A tryptophan on a helix is the most distinctive residue of this site on a bacterial MoaD/ThiS family protein. The site also takes in a largely hydrophobic stretch of strands and a loop bearing a phenylalanine.

The target sequence: MVAAGKGMVRLEIVPWLTQPFGKEGTSRVILDEEVDGAISLGDFLTSLVHKYPAIGVAIVDLDAGELFEHVNVVHNDTVVGSHTALKERIQAGDSLVFLPAFSGG

The starting design, a 79-residue minibinder: NNILFEELSDKDIEEITNKAISSLIKNGLITKKQAKYYFDIFFEVLQAYRKYYKGVILSDEVKDGIFKEFVKFVKKDNQ

Co-folded model of the target and the binder:
Amino acid sequence: MVAAGKGMVRLEIVPWLTQPFGKEGTSRVILDEEVDGAISLGDFLTSLVHKYPAIGVAIVDLDAGELFEHVNVVHNDTVVGSHTALKERIQAGDSLVFLPAFSGG
Amino acid sequence: NNILFEELSDKDIEEITNKAISSLIKNGLITKKQAKYYFDIFFEVLQAYRKYYKGVILSDEVKDGIFKEFVKFVKKDNQ
């Protein structure tokens, strides 16, 4: 579907991870951000750090080129671990939920 | 007998959360005054795991891992 290359991706950041965004308590961060075609999650998050510096503090370790070890992402219905998540291909209509990871899995 | 995150009832989440909060109070990491605040946060994150983690088993080892990460969060939040 060529005409559907441009559209929105929804990011949800759950509590525990939201403090650098200036949110406290049970507040979640919900972002709807435009994407054109398919891009890697790494490129997508890098493009957003300018607008939301908290992404580089809470979510992605820019120096390591990975999500922080204490962060997992659910890409649509698939849980993706911190070490491989930035290679995920995302496109319009996708959902990204960032949750705390835990040791042992 | 392990269950999946997606199979947790609200009562299951409440029980797990109560145990976690009780442990934080017992170990002096939060006060009783803070209990409601941290209860609600822990409860909300477990609801997120239930909603989004499909086919993921919630073993005692996983519960311990989640609790250890919550302790780190609580310590940072109270700085």

Every structure here is computed, and every verdict on binding comes from a prediction of the interface, not from a measurement.

In the starting model, the binder lays its second helix across the site, with Tyr49, Tyr52 and the loop residue Tyr53 on the target's strands. Its third helix meets target Trp16 and Phe102. Each candidate is made from the best design so far and compared with it.

## Candidate 1

Y52I+F73M comes out far behind the starting design in the prediction. Isoleucine keeps binder position 52 against target Val74 and Val97 but gives up the tyrosine's packing and hydrogen bond with target Glu12. Binder Met73 still touches target Trp16. The missing polar contact is a plausible cause, though the pair cannot separate the two mutations.

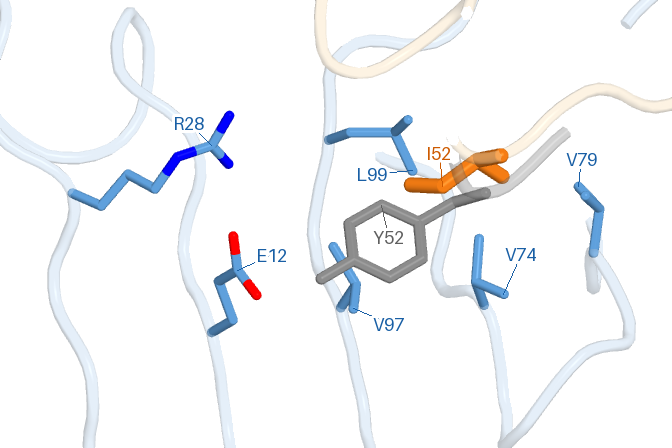
Y52I near target Glu12, Val74 and Val97, with the old side chain gray, the new one orange and target residues blue. Here and below, any dashes link polar atoms that lie close in one sampled model; some don't hold up in repeat predictions, and the text doesn't count them.

## Candidate 2

With Y53A, the modelled interaction gets much weaker. Binder Tyr53 hydrogen-bonds to target Asn72 and covers target Val74, Val79, Leu99 and Phe102, whereas alanine only grazes the two valines. Binder Tyr49 picks up a bond to that asparagine, apparently too little to compensate.

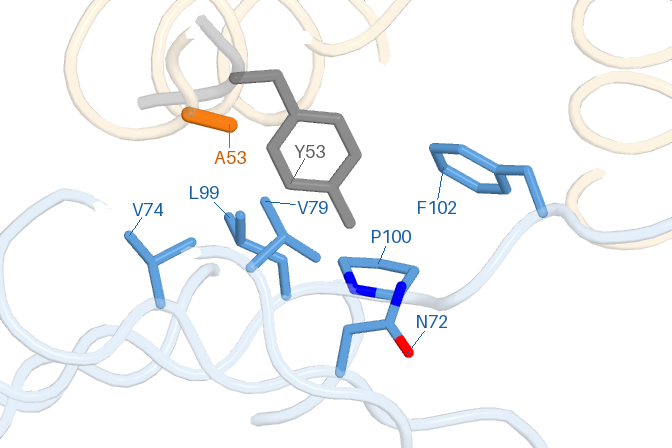
Y53A with target Asn72, Val74, Val79, Leu99 and Phe102.

## Candidate 3

Y37E+F73Y gives a predicted loss. On the binder's second helix, Tyr37 rests on target Gly25 and bonds to its backbone, while glutamate finds no lasting partner. Binder Tyr73 stays against target Trp16, though its added hydroxyl could carry a cost of its own.

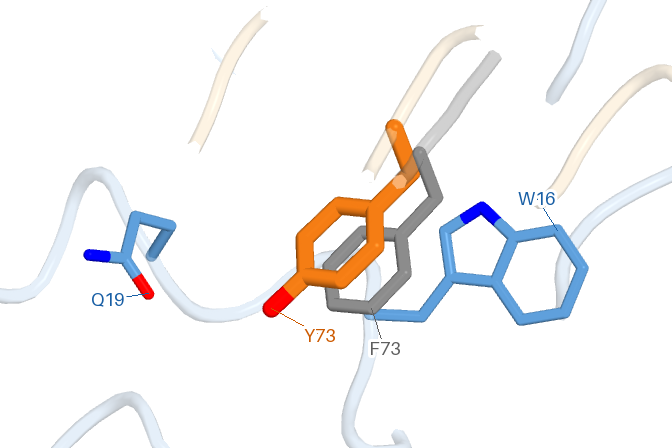
F73Y beside target Trp16 and Gln19.

## Candidate 4

F5A+F73W falls behind in the prediction. Alanine removes the contact between binder loop position 5 and target Phe102. Binder Trp73 adds a hydrogen bond to the backbone of target Trp16, but binder Tyr37 loses its bond to target Gly25. Either the missing ring or the bulkier one could be responsible.

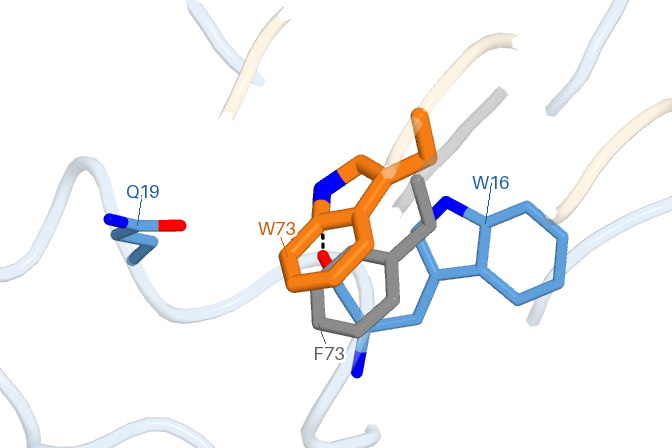
F73W beside target Trp16 and Gln19.

## Candidate 5

Y53H weakens the modelled interaction. The smaller ring still reaches target Val79 and Phe102, but no longer Val74, Leu99 or Asn72. Next door, binder Tyr52 lets go of target Glu12, so the cost may be spread over both positions.

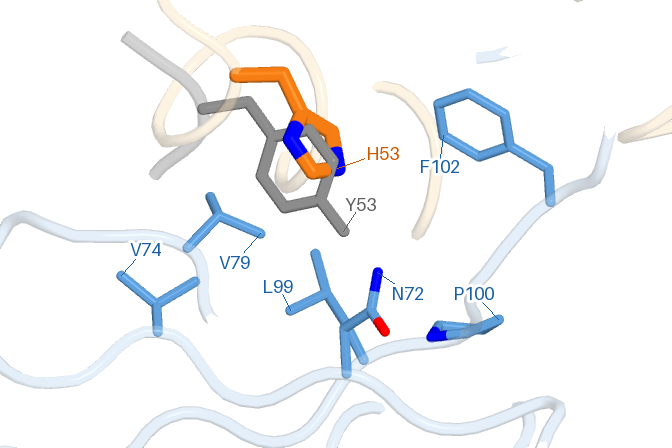
Y53H with target Asn72, Val79, Leu99 and Phe102.

## Candidate 6

For E44M+V45I, the prediction is a loss. Midway along the binder's second helix, Met44 keeps target Pro15 but gives up target Thr26 and the glutamate's salt bridge to target Arg28. Binder Ile45 trades target Pro15 for Val14 while retaining Trp16 and Pro100. Lost charge pairing and added bulk are both reasonable suspects.

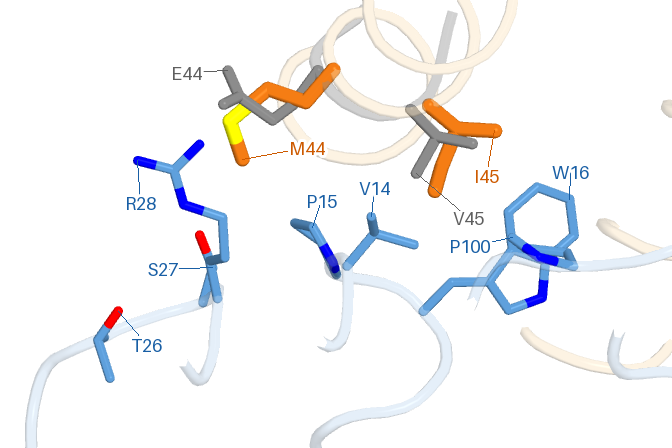
E44M+V45I among target Val14, Pro15, Trp16, Thr26, Arg28 and Pro100.

## Candidate 7

Y52F comes out behind in the prediction. Phenylalanine lies against the same target residues as tyrosine, Glu12, Val74 and Val97, but cannot donate a hydrogen bond to the glutamate. With the packing preserved, the hydroxyl itself appears to matter.

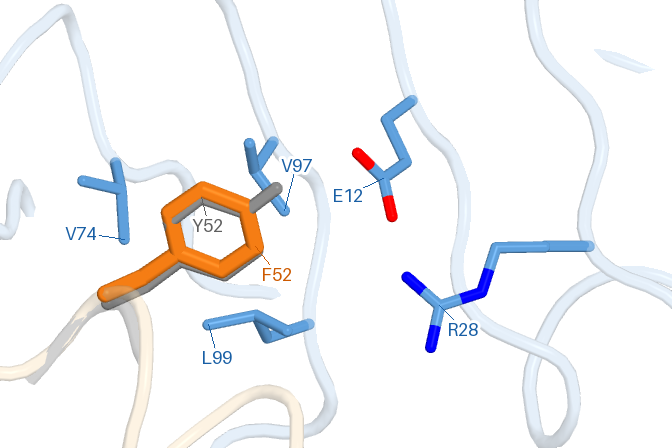
Y52F with target Glu12, Val74 and Val97.

## Candidate 8

F5K+E44W brings a large predicted loss. The binder can no longer be placed reliably on the target, so there are no new contacts to read. A charge replaces the ring beside target Phe102, and a bulky ring replaces the acid paired with target Arg28; either might disrupt the fit.

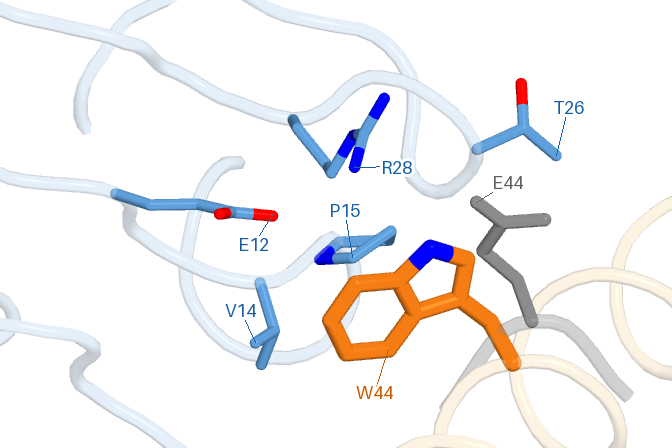
E44W with target Pro15, Thr26 and Arg28.

## Candidate 9

F70L leaves the modelled interaction about level. Leucine on the binder's third helix touches target Trp16 as phenylalanine does, suggesting that this contact need not be aromatic. Binder Tyr37 loses its bond to target Gly25 at no evident net cost. The mutation is not kept.

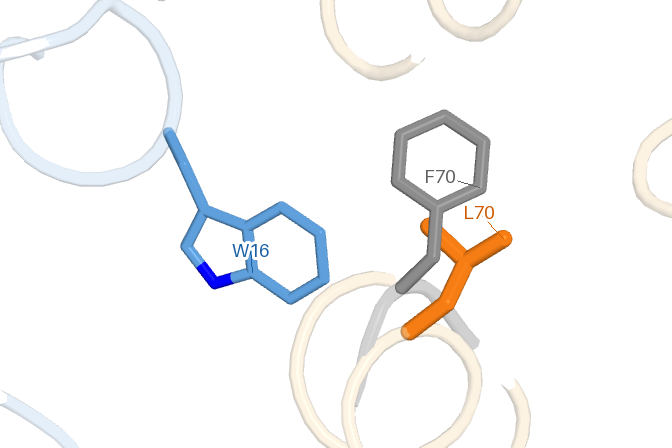
F70L beside target Trp16.

## Candidate 10

Y53F lands far behind in the prediction. The ring stays on target Val79, Leu99 and Phe102, but loses Val74 and the hydrogen bond to Asn72. New packing elsewhere does not make up for it, which points to the hydroxyl as important. Histidine also lacks that bond yet suffers less, a difference the contacts do not explain.

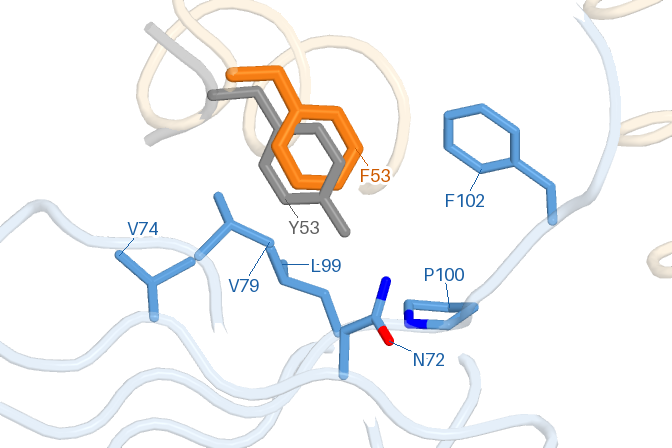
Y53F with target Asn72, Val74, Val79, Leu99 and Phe102.

## Candidate 11

With F5M+E69L, the prediction is essentially unchanged. Binder Met5 maintains the contact with target Phe102, and Leu69 on the binder's third helix extends its reach from that ring to target Pro100 and Ala101. Other contacts lapse, including binder Val45 with target Trp16, perhaps offsetting the additions. The starting design remains the best design so far.

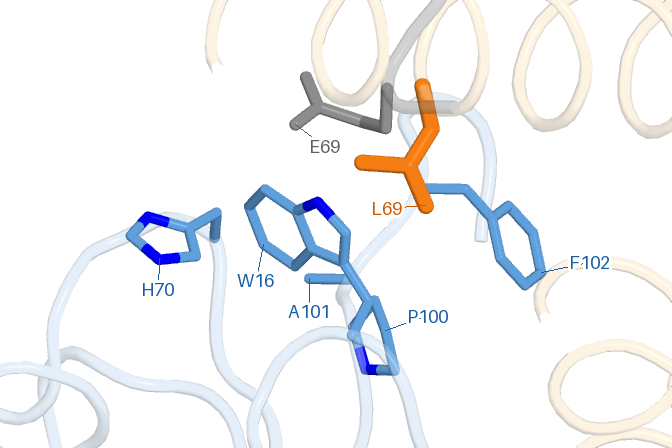
E69L with target Pro100, Ala101 and Phe102.

## Candidate 12

V62D+F73M comes out ahead in the prediction. Both sit on the binder's third helix. Binder Asp62 touches target Phe102 as valine did, with no new salt bridge, while binder Met73 keeps target Trp16 and also reaches Pro100. A flexible methionine may fit there better than a rigid ring, but neither mutation is tested alone, so neither can take the credit. Both are carried forward in the new best design so far.

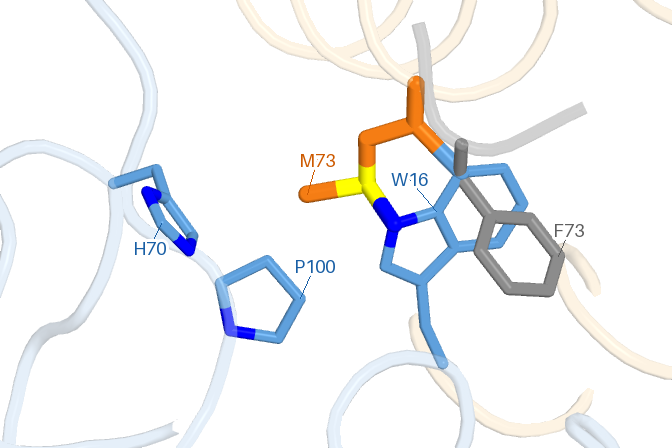
F73M with target Trp16, His70 and Pro100.

## Candidate 13

Y53H+E69D makes the modelled interaction much weaker. Binder His53 retains only target Val79 from the tyrosine's many partners. Binder Asp69 stays on target Phe102 and gains hydrogen bonds to the backbone of target Ser103 and Gly104. Histidine alone was already unfavorable and probably contributes here, while the aspartate's share is unknown.

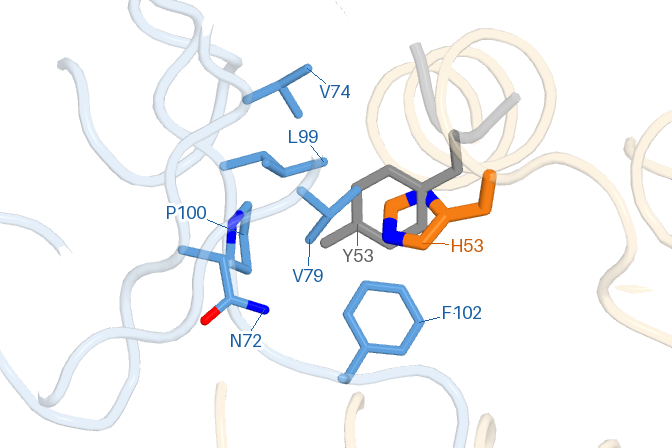
Y53H with target Asn72, Val74, Val79 and Phe102.

## Candidate 14

A48Q produces a predicted loss. Glutamine on the binder's second helix keeps alanine's contact with target Val14 and adds Leu99. One turn along, however, binder Tyr52 loses its packing and hydrogen bond with target Glu12. The longer side chain may be crowding that tyrosine.

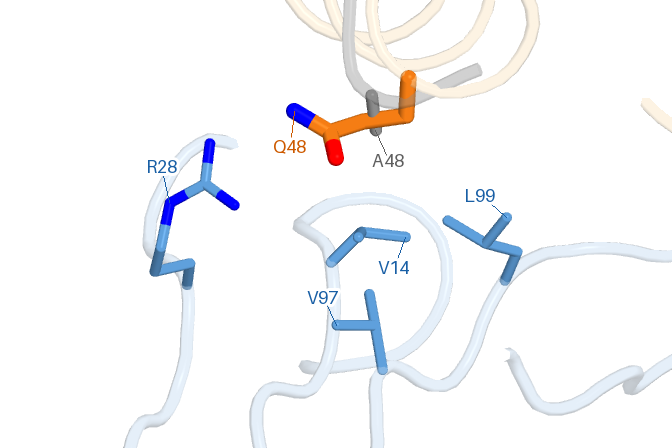
A48Q with target Val14, Val97 and Leu99.

## Candidate 15

With V45T, the modelled interaction gets stronger. In the best design so far, binder Val45 touches only target Pro100; threonine touches target Trp16 as well. Binder Ile41 gains target Pro15 and binder Ile66 gains target Trp16, while some other contacts lapse. Threonine has nearly valine's shape and shows no hydrogen bond to the target, so the benefit may come from a subtle reseating around the tryptophan. V45T is carried forward.

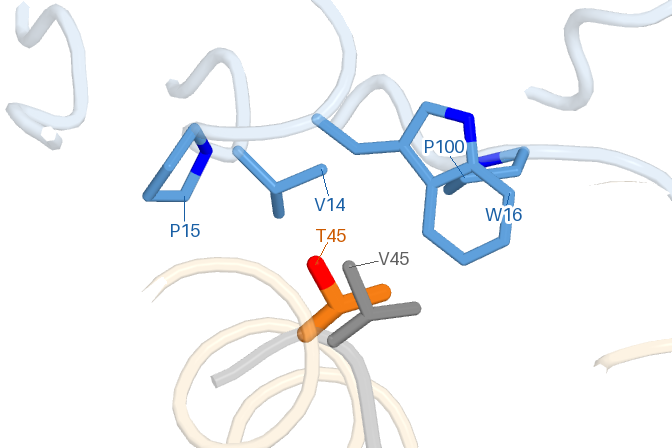
V45T among target Val14, Pro15, Trp16 and Pro100.

## Candidate 16

I41Q+M73F gives a large predicted loss. On the binder's second helix, Gln41 exchanges isoleucine's packing against target Pro15, Trp16 and Thr26 for a hydrogen bond to that threonine's backbone. The restored binder Phe73 touches target Trp16 and Gln19, while binder Glu69 leaves the tryptophan. Lost hydrophobic packing is a likely factor, but the reversal at position 73 may contribute too. Neither mutation is kept.

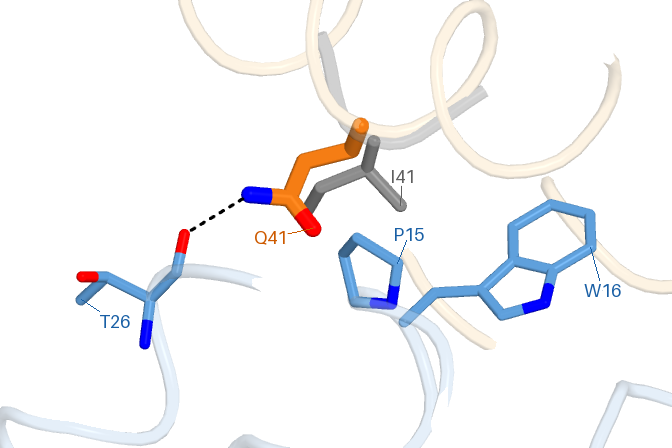
I41Q with target Pro15, Trp16 and Thr26.

## The resulting design

The best design overall is candidate 15, carrying V45T+V62D+F73M. It comes out far ahead of the start in the prediction, and its interface is modelled with confidence.

Its sequence: NNILFEELSDKDIEEITNKAISSLIKNGLITKKQAKYYFDIFFETLQAYRKYYKGVILSDEDKDGIFKEFVKMVKKDNQ

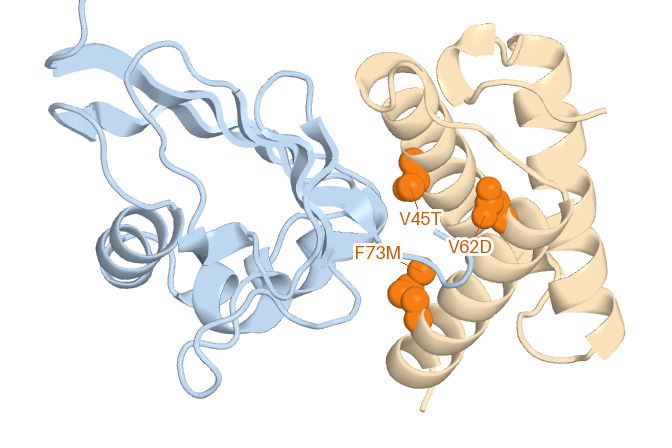
The whole final complex, with the target pale blue, the binder pale orange and the side chains of V45T+V62D+F73M as orange spheres.

## What this target wants

Over the target's strands, the predictions favor tyrosines, whose rings cover hydrophobic residues while their hydroxyls find polar partners. Binder Tyr53, bonded to target Asn72, is the clearest case, followed by binder Tyr52, bonded to target Glu12. Even phenylalanine is a predicted loss at either position. Binder Tyr49 looks similar, bonding to the backbone of target Pro100, but is never varied.

Around target Trp16, the predictions favor a mostly hydrophobic set of binder residues: Ile41, Ile66, Met73 and phenylalanine or leucine at 70, together with a compact threonine at 45. Target Phe102 is met by binder Phe5, Tyr49, Tyr53, Asp62, Ile66 and Glu69. The predicted gain from binder Asp62 and Met73 is established only for the pair.

The predictions argue against replacing either tested tyrosine on the strands, or enlarging binder Ala48 to glutamine. Less certainly, since these come from paired mutations, they discourage a tiny or charged residue at binder position 5, glutamate at 37, glutamine at 41 and a large hydrophobic residue at 44. Here, a new hydrogen bond does not bring a predicted gain when well-placed packing is given up along with it.